# An antibody Fv against a DUF721 domain

The binder covered a surface where a helical stretch lay beside an exposed strand and its neighboring loops, mixing charged side chains with hydrophobic ones. That surface belonged to a DUF721 domain-containing protein from an Acidimicrobiia bacterium. All structures and binding changes described here were computed, not measured.

Target sequence: MGLDPIGDMLTPFLERLGLARPDTAARLGTEWAELAGEPWATDTRPAGLNSGELVVEVRSAATVSVLRYRTGELLERLDEALGEGTVEVIRLRVAREPF

Starting Fv: VH: QVQLVQSGAEVKKPGSSVKVSCKASGGPFDVRGIGWVRQAPGQGLEWVGSVDTLSGTANYARKFQGRVTITADKSSNIAYMELTSLRFEDTAVYYCARLLGVILEEGEQIQLIQLKVWGQGTTVTVSS VL: QSALTQPPSASGSPGQSVTISCTGTYNDVEISDSVSWYQQHAGKVPKLMIFEVSKRPSGVPDRFSGSKSGNTASLTVSGLQAEDEADYYCSSPPPDVVYAVFGGGTKLTVL

Backbone model:
Amino acid sequence: MGLDPIGDMLTPFLERLGLARPDTAARLGTEWAELAGEPWATDTRPAGLNSGELVVEVRSAATVSVLRYRTGELLERLDEALGEGTVEVIRLRVAREPF
Amino acid sequence: QVQLVQSGAEVKKPGSSVKVSCKASGGPFDVRGIGWVRQAPGQGLEWVGSVDTLSGTANYARKFQGRVTITADKSSNIAYMELTSLRFEDTAVYYCARLLGVILEEGEQIQLIQLKVWGQGTTVTVSS
Amino acid sequence: QSALTQPPSASGSPGQSVTISCTGTYNDVEISDSVSWYQQHAGKVPKLMIFEVSKRPSGVPDRFSGSKSGNTASLTVSGLQAEDEADYYCSSPPPDVVYAVFGGGTKLTVL
Repeated sequence: MGLDPIGDMLTPFLERLGLARPDTAARLGTEWAELAGEPWATDTRPAGLNSGELVVEVRSAATVSVLRYRTGELLERLDEALGEGTVEVIRLRVAREPF
Repeated sequence: QVQLVQSGAEVKKPGSSVKVSCKASGGPFDVRGIGWVRQAPGQGLEWVGSVDTLSGTANYARKFQGRVTITADKSSNIAYMELTSLRFEDTAVYYCARLLGVILEEGEQIQLIQLKVWGQGTTVTVSS
Repeated sequence: QSALTQPPSASGSPGQSVTISCTGTYNDVEISDSVSWYQQHAGKVPKLMIFEVSKRPSGVPDRFSGSKSGNTASLTVSGLQAEDEADYYCSSPPPDVVYAVFGGGTKLTVL
């Protein structure tokens, strides 16, 4: 959503520190299903974005084995939705707590 | 929009070394993975290696192990590929490309998924 | 050295379909869902046409399609046009390695 004067002033500073913009972090947290699509919407959750690395938590090791080969479309969707270069690498990790 | 700009053409003698640079710009964060691919005249694409610009972790194709060093300067967002003990067969266009990939669990290696954004290429000619 | 085998050439007439194969030395293609295809016009940089076996990046026409069967991936170009004349390379990361392998390339000629 377009108008955030405080966010706009902070953006160059946060990027130098490798931190996600506040609005990007909010969208990941609240709009994951729409941003990522299936199977990511059902089987995963975002856990953080730092220095272009998006941590995606997965329900089980078996699911990681399948999803590791399907991250390209996720990256394309995130580039389109959040801007090219916002997410550079996906880290897939089994969630420490069930969800 | 992420862009990759490479250093200019080089003419080298056999036995010498070449260092090609690749500057990334245009994204909200520094580019993480940079891959290097070469193409000899009239030949196909050949993987050379890659680097994660954040960790500095590099990987090299077996053919180049021992002769290539790929590094990154995070502060300038520039990656470098240095190839030593040059041979006539090393005459090629050397491309850098943005490496999109995945890291598993606590790993430090970016596993390649695709090469979407390519630099313009740097022609290296090895001749006496 | 490539471990992916492509035919060195392929050809077709405008409007027809051409399929280019990419076969692994081991089970490299069979177990990988990360097969990509790159198009390269003479003197130009490569362009990603297909990723994850069959998916198209934004802006790539749907007459380009990809598939795999066993240890062979295929790129099919339907409705062939003169502008499709180019070299085509498949790429697949081998299992348990962090680098790409490219096929030897296929020169597609539009007759």

Numbering runs sequentially along each chain, not by an antibody scheme. All mutations were in the binder, and other residues without a heavy-chain or light-chain label are the target's. Each trial was compared with the reference, the best design up to that point.

## CDR-H1 and the target's loops

Trial 1 made heavy-chain F29L + L104I + light-chain F51W. The original side chains lay, respectively, against the patch around Leu19, Ser51 and Thr86, against Arg68 and Leu92, and along the helix at Gly72, Glu73 and Glu76. Predicted target engagement fell sharply. No reliable pose emerged, so the contacts offered no explanation.

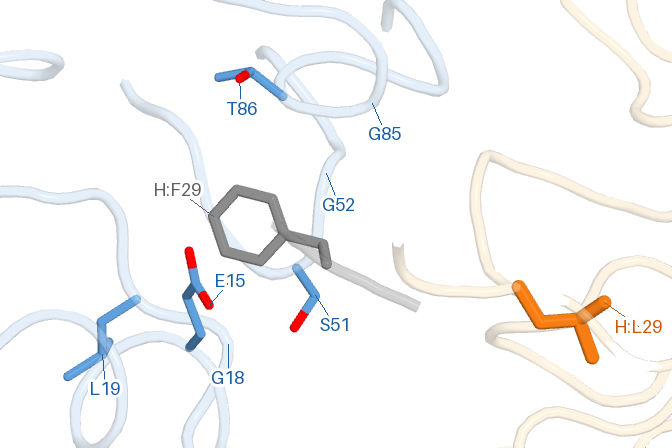
Heavy-chain F29L is overlaid on the reference pose near Leu19, Ser51 and Thr86, with the old side chain gray, the new one orange and target residues blue. These views use one predicted model apiece and draw its polar contacts as dashes; the discussion ignores those that don't recur across predictions.

Trial 2 made heavy-chain F29S + V31Q + R32K. Near the phenylalanine, the valine had grazed Glu88, while the arginine paired with Glu53 and touched Glu88 and Val89. As a result of these mutations, much predicted affinity was lost. Serine hydrogen-bonded to the Gly85 backbone, and lysine contacted Ser51, Gly52 and Glu88 without pairing with Glu53. These contacts probably could not replace the aromatic packing and salt bridge.

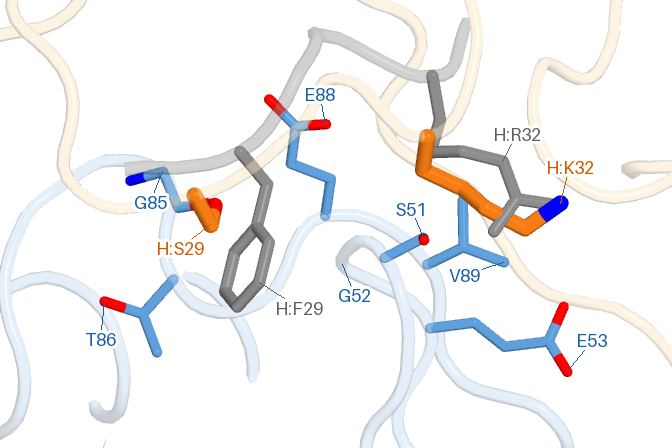
Heavy-chain R32K + F29S are shown with Glu53, Gly85 and Glu88.

## CDR-H3 along the strand edge

Trial 3 made heavy-chain G101L + light-chain K55R. The glycine had shared a backbone hydrogen bond with Ile90, and the lysine a salt bridge with Glu73. The variant was predicted to bind better and became the reference. Leucine kept the Ile90 bond, added backbone pairing with Glu88 and rested on Val89, plausibly extending the strand pairing. Arginine retained Glu73, though close to the like charge of Arg70.

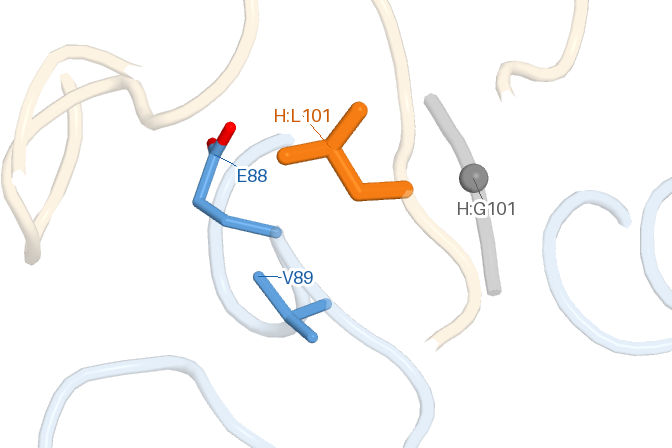
Heavy-chain G101L is shown with Glu88 and Val89.

Trial 4, heavy-chain L101P + L112N, replaced that new leucine and another that touched Thr71. Modelled binding was greatly diminished, and the complex could not be placed with confidence. Proline lacks a backbone amide hydrogen and may have broken the strand pairing, although its effect was not isolated.

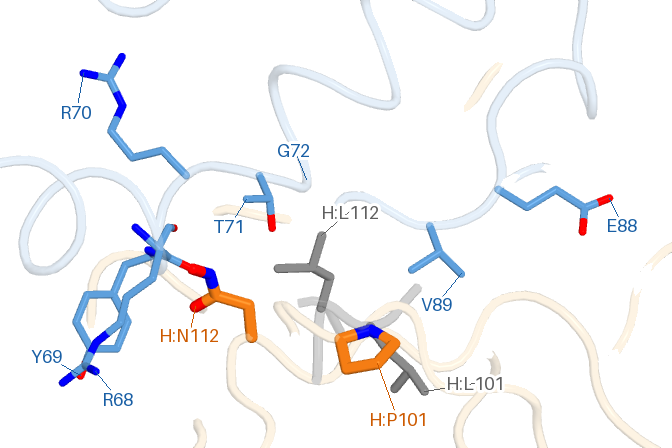
Heavy-chain L101P + L112N are shown with Thr71, Glu88 and Val89.

## The charged flanks at Arg68 and Glu88

Trial 5 made heavy-chain R32L + I110R + light-chain S34T. The arginine had paired with Glu53, the isoleucine had leaned on Arg68, and the serine had no stable partner. Relative to the reference, the variant was expected to bind far worse. Leucine held no lasting contact, threonine brushed Tyr69, and the new arginine bonded to the Arg68 backbone near that residue's positive charge. A lost salt bridge and added repulsion were likely costs.

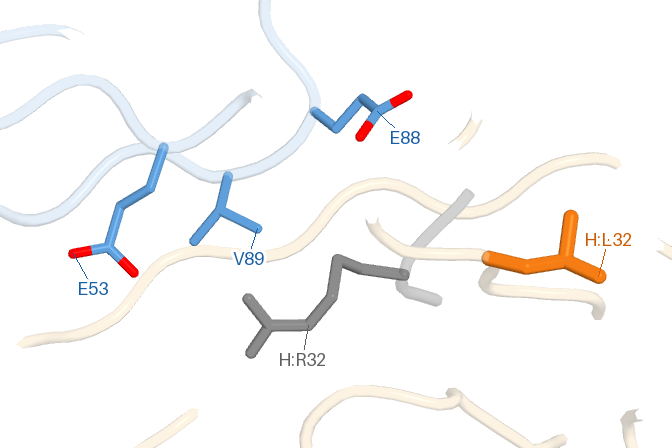
Heavy-chain R32L is shown with Glu53, Glu88 and Val89.

Trial 6 made heavy-chain I103F + L104E. The isoleucine had covered Val89 and Arg91 while its backbone paired with Ile90 and Leu92; the leucine had touched Arg68 and Leu92. Computed engagement was strongly reduced. Phenylalanine kept the same partners, whereas glutamate formed a salt bridge with Arg68 but left Leu92, as did heavy-chain Val102. Lost hydrophobic contact, along with salt bridges lost elsewhere, probably outweighed the new pair.

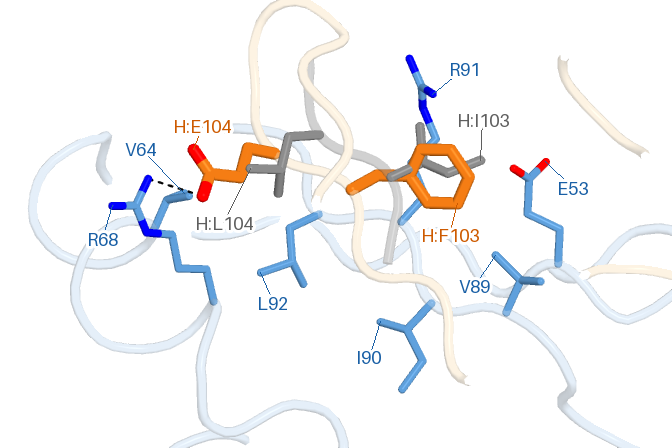
Heavy-chain I103F + L104E are shown with Arg68, Val89, Arg91 and Leu92.

Trial 7, heavy-chain R98H + E108D + K116L, changed the salt-bridge partners of Glu88, Arg68 and Glu76, respectively. The result was a large loss of predicted affinity. No dependable structure was obtained, but removing two positive charges facing acidic residues was a plausible cause.

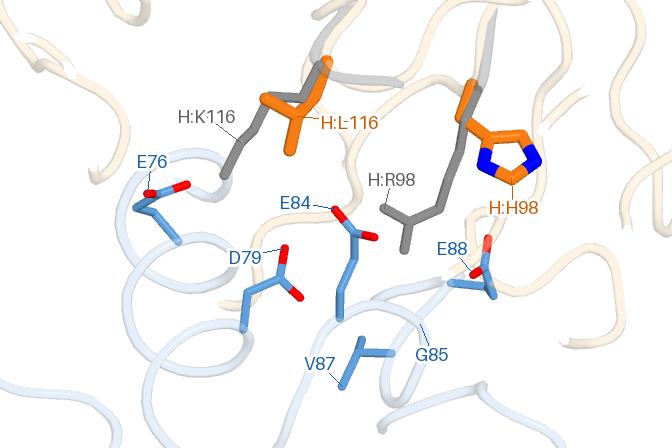
Heavy-chain R98H + K116L are overlaid on the reference pose near Glu76, Asp79 and Glu88.

Trial 8, heavy-chain E108D + light-chain R55K, shortened the partner of Arg68 and restored the original partner of Glu73. The variant was predicted to bind about as well, and the reference stayed. Aspartate lost its hold on Arg68, while lysine kept the Glu73 bridge. This suggested that heavy-chain G101L had driven the gain in trial 3, and that E108D was not the main problem in trial 7.

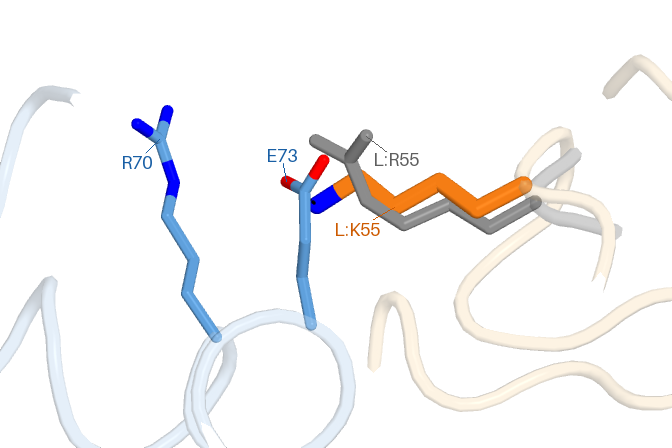
Light-chain R55K is shown with Arg70 and Glu73.

Trial 9 made heavy-chain R32S + L104F + L112W, replacing the arginine at Glu53, the leucine at Arg68 and Leu92, and the leucine at Thr71. Modelled binding was much diminished. Phenylalanine kept its partners and added Val64, but serine only bonded to the Glu88 backbone and tryptophan found no steady contact. The missing Glu53 bridge may have mattered, as may the lost pairing of heavy-chain Leu101 with Glu88.

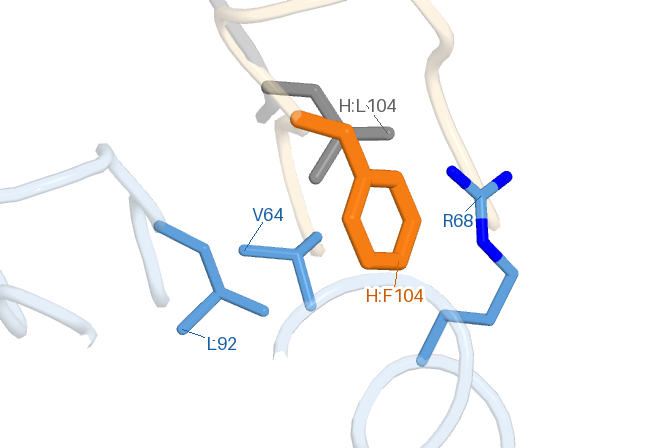
Heavy-chain L104F is shown with Val64, Arg68 and Leu92.

Trial 10 made heavy-chain R98W + L99E + L100E. The arginine had bound Glu88 and the Val87 backbone, the first leucine had grazed Glu88, and the second had rested on Leu75 and Glu88. Relative to the reference, far worse binding was expected. The pose was uncertain, but removing a positive charge and adding two acids near Glu88 probably caused repulsion.

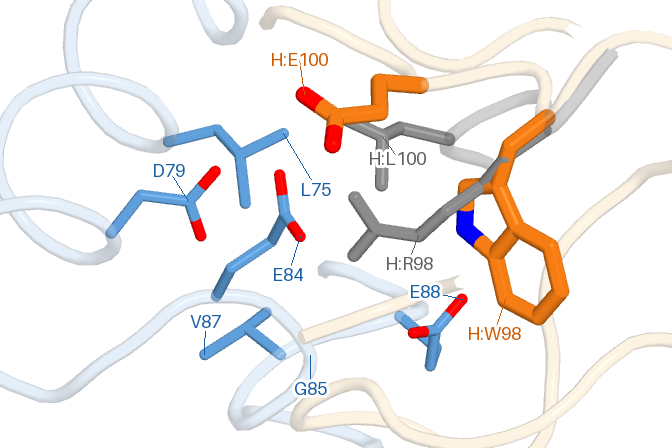
Heavy-chain R98W + L100E are overlaid on the reference pose near Leu75, Val87 and Glu88.

Trial 11, heavy-chain V31N + R98F, replaced the valine that brushed Glu88 and the arginine that paired with it. Predicted engagement dropped steeply, with no trustworthy pose. Every variant lacking heavy-chain Arg98 had fared badly, which implicated its charge, although it was never changed alone.

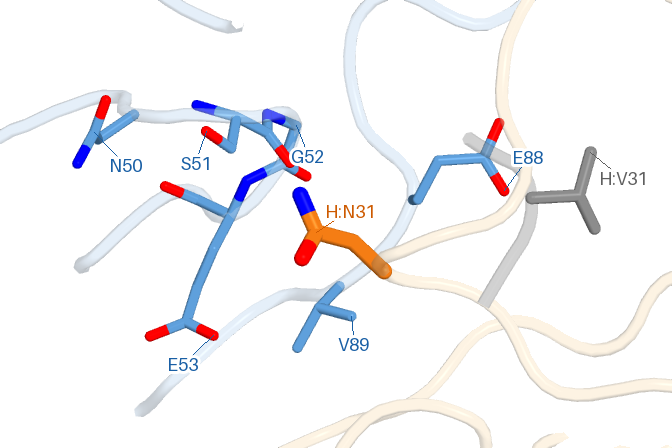
Heavy-chain V31N is overlaid on the reference pose near Glu53 and Glu88.

## The strand from Val89 to Val94 and its surroundings

Trial 12 made heavy-chain V31A + G33Y + E106D. Beyond the valine's slight touch on Glu88, these positions had made no stable contact. Predicted affinity was gained, and the variant became the reference. Alanine still grazed Glu88, tyrosine settled on Val89, and aspartate lay against Val94 and hydrogen-bonded to its backbone. Heavy-chain Glu105 also gained a salt bridge with Arg91. New contacts at both ends of the strand probably helped, though no single mutation could be credited.

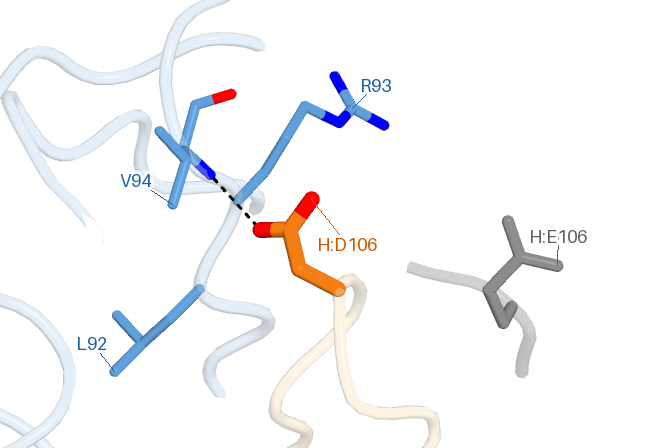
Heavy-chain E106D is shown with Leu92, Arg93 and Val94, with the earlier binder overlaid on the new pose.

Trial 13 made heavy-chain G27R + F29M + I103F. The glycine had skimmed Glu84, the phenylalanine had covered Ser51, Gly52 and Thr86, and the isoleucine had spanned Val89 and Arg91. The variant was predicted to bind far worse. Arginine found no lasting partner, methionine only brushed Gly52 and Thr86, and the new phenylalanine kept its backbone bonds but left Val89. Looser packing on both loops and strand was the likely reason.

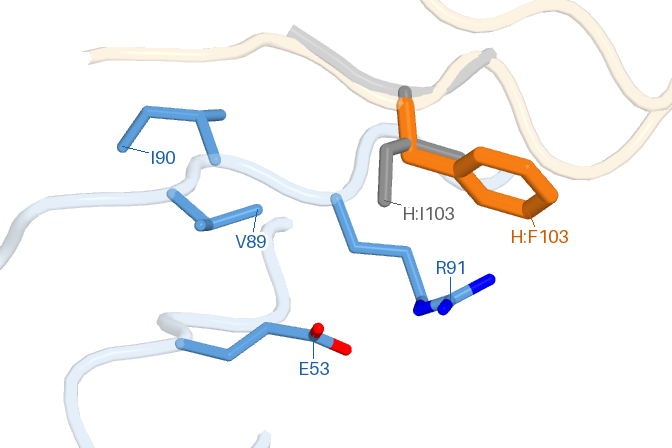
Heavy-chain I103F is shown with Val89, Ile90 and Arg91.

Trial 14 made heavy-chain P28K + I103Q + V117Y. The proline had rested on Gly85 and Thr86, the isoleucine on Val89 and Arg91, and the valine lightly on Glu84. Computed binding was severely diminished. Yet lysine hydrogen-bonded to the Leu82 backbone, glutamine to Arg91 and tyrosine to Asp79. The contacts did not readily explain so large a drop, although glutamine's loss of Val89 may have contributed.

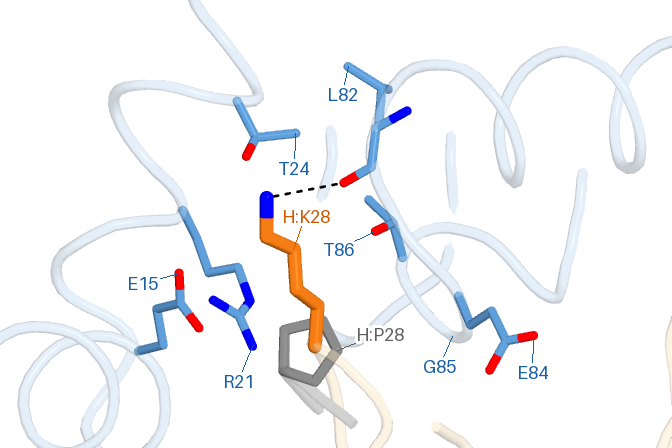
Heavy-chain P28K is shown with Arg21, Leu82, Glu84 and Thr86.

Trial 15 made heavy-chain L101D + light-chain F51L + R55L. The leucine's backbone had paired with Glu88 and Ile90, the phenylalanine had lain along the helix, and the arginine had bridged to Glu73. Relative to the reference, much weaker binding was expected. No pose was reliable, but an acid near Glu88 and a poorer grip on the helix were both plausible penalties.

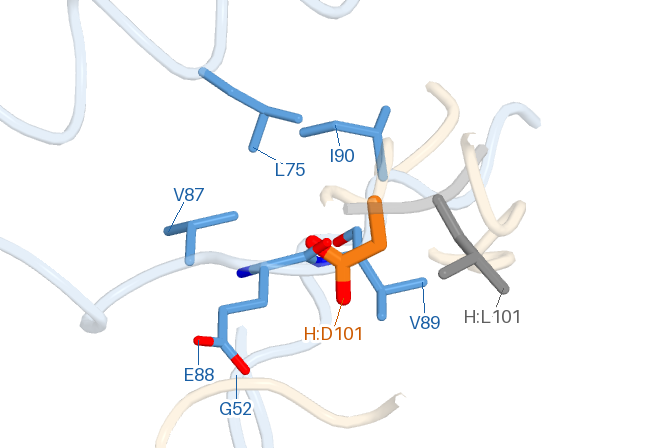
Heavy-chain L101D is overlaid on the reference pose near Glu88, Val89 and Ile90.

## The CDR-H1 rim

Trial 16, heavy-chain G27N + F29Y + Y33W, changed the glycine near Glu84, the ring on Ser51, Gly52 and Thr86, and the ring on Val89. Predicted engagement was comparable, and the reference was kept. Asparagine hydrogen-bonded to Glu88 and the Gly85 backbone, the new tyrosine extended the patch to Gly18, Leu19 and Ala20, and tryptophan only grazed Val89. Gains and losses may have balanced.

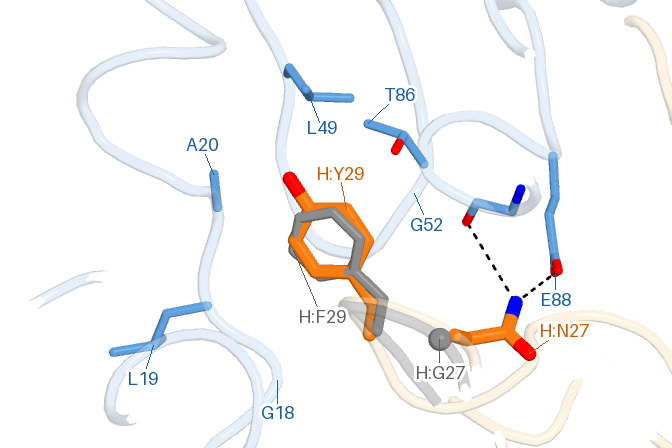
Heavy-chain F29Y + G27N are shown with Leu19, Gly85, Thr86 and Glu88.

Trial 17 made heavy-chain P28T + D30N + V102A. The proline had touched Gly85 and Thr86, the aspartate nothing consistently, and the valine Thr71 and Leu92. Predicted affinity was neither clearly gained nor lost, so the reference stood. Threonine brushed Glu15, asparagine brushed Glu88, and alanine kept only Thr71. New salt bridges, from heavy-chain Arg98 to Glu84 and heavy-chain Glu108 to Arg91, may have offset the reduced packing.

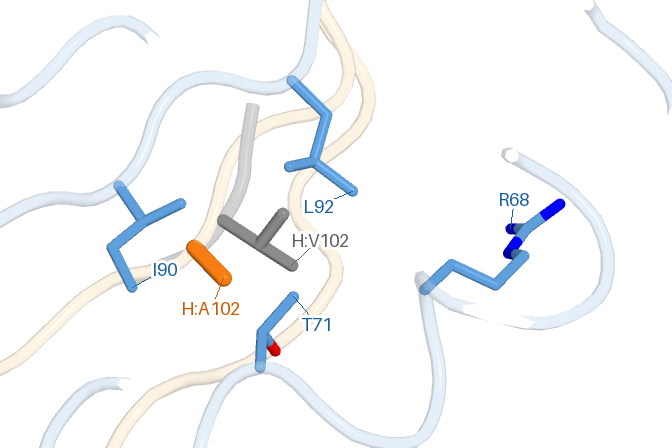
Heavy-chain V102A is shown with Thr71 and Leu92.

## The whole interface

The best design came from trial 12 and carried heavy-chain V31A + G33Y + G101L + E106D + light-chain K55R. It had a confidently modelled interface and was predicted to bind far better than the starting Fv.

Final Fv: VH: QVQLVQSGAEVKKPGSSVKVSCKASGGPFDARYIGWVRQAPGQGLEWVGSVDTLSGTANYARKFQGRVTITADKSSNIAYMELTSLRFEDTAVYYCARLLLVILEDGEQIQLIQLKVWGQGTTVTVSS VL: QSALTQPPSASGSPGQSVTISCTGTYNDVEISDSVSWYQQHAGKVPKLMIFEVSRRPSGVPDRFSGSKSGNTASLTVSGLQAEDEADYYCSSPPPDVVYAVFGGGTKLTVL

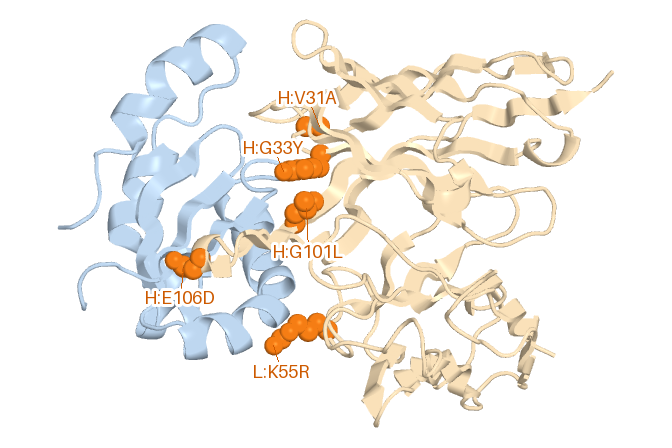
The final complex is shown with the target pale blue, the binder pale orange and the side chains changed from the start as orange spheres.

The predictions favored a CDR-H3 that paired its backbone with the target from Glu88 to Leu92 and covered that edge with aliphatic side chains, notably heavy-chain Leu100, Leu101, Ile103 and Leu104. Heavy-chain Tyr33 and Asp106 extended the contact at either end. Around this core, they favored an aromatic ring at heavy-chain position 29, light-chain Phe51 on the helix, and positive charges facing the target's acids: heavy-chain Arg32, Arg98 and Lys116, and either lysine or arginine at light-chain position 55.

Because mutations came in groups, these preferences remained inferences. The predictions argued against proline in the paired strand, acids at heavy-chain positions 99 to 101 or 104, an aromatic or polar replacement for heavy-chain Ile103, a positive charge beside Arg68, and removal of the basic side chains that met Glu53 and Glu88.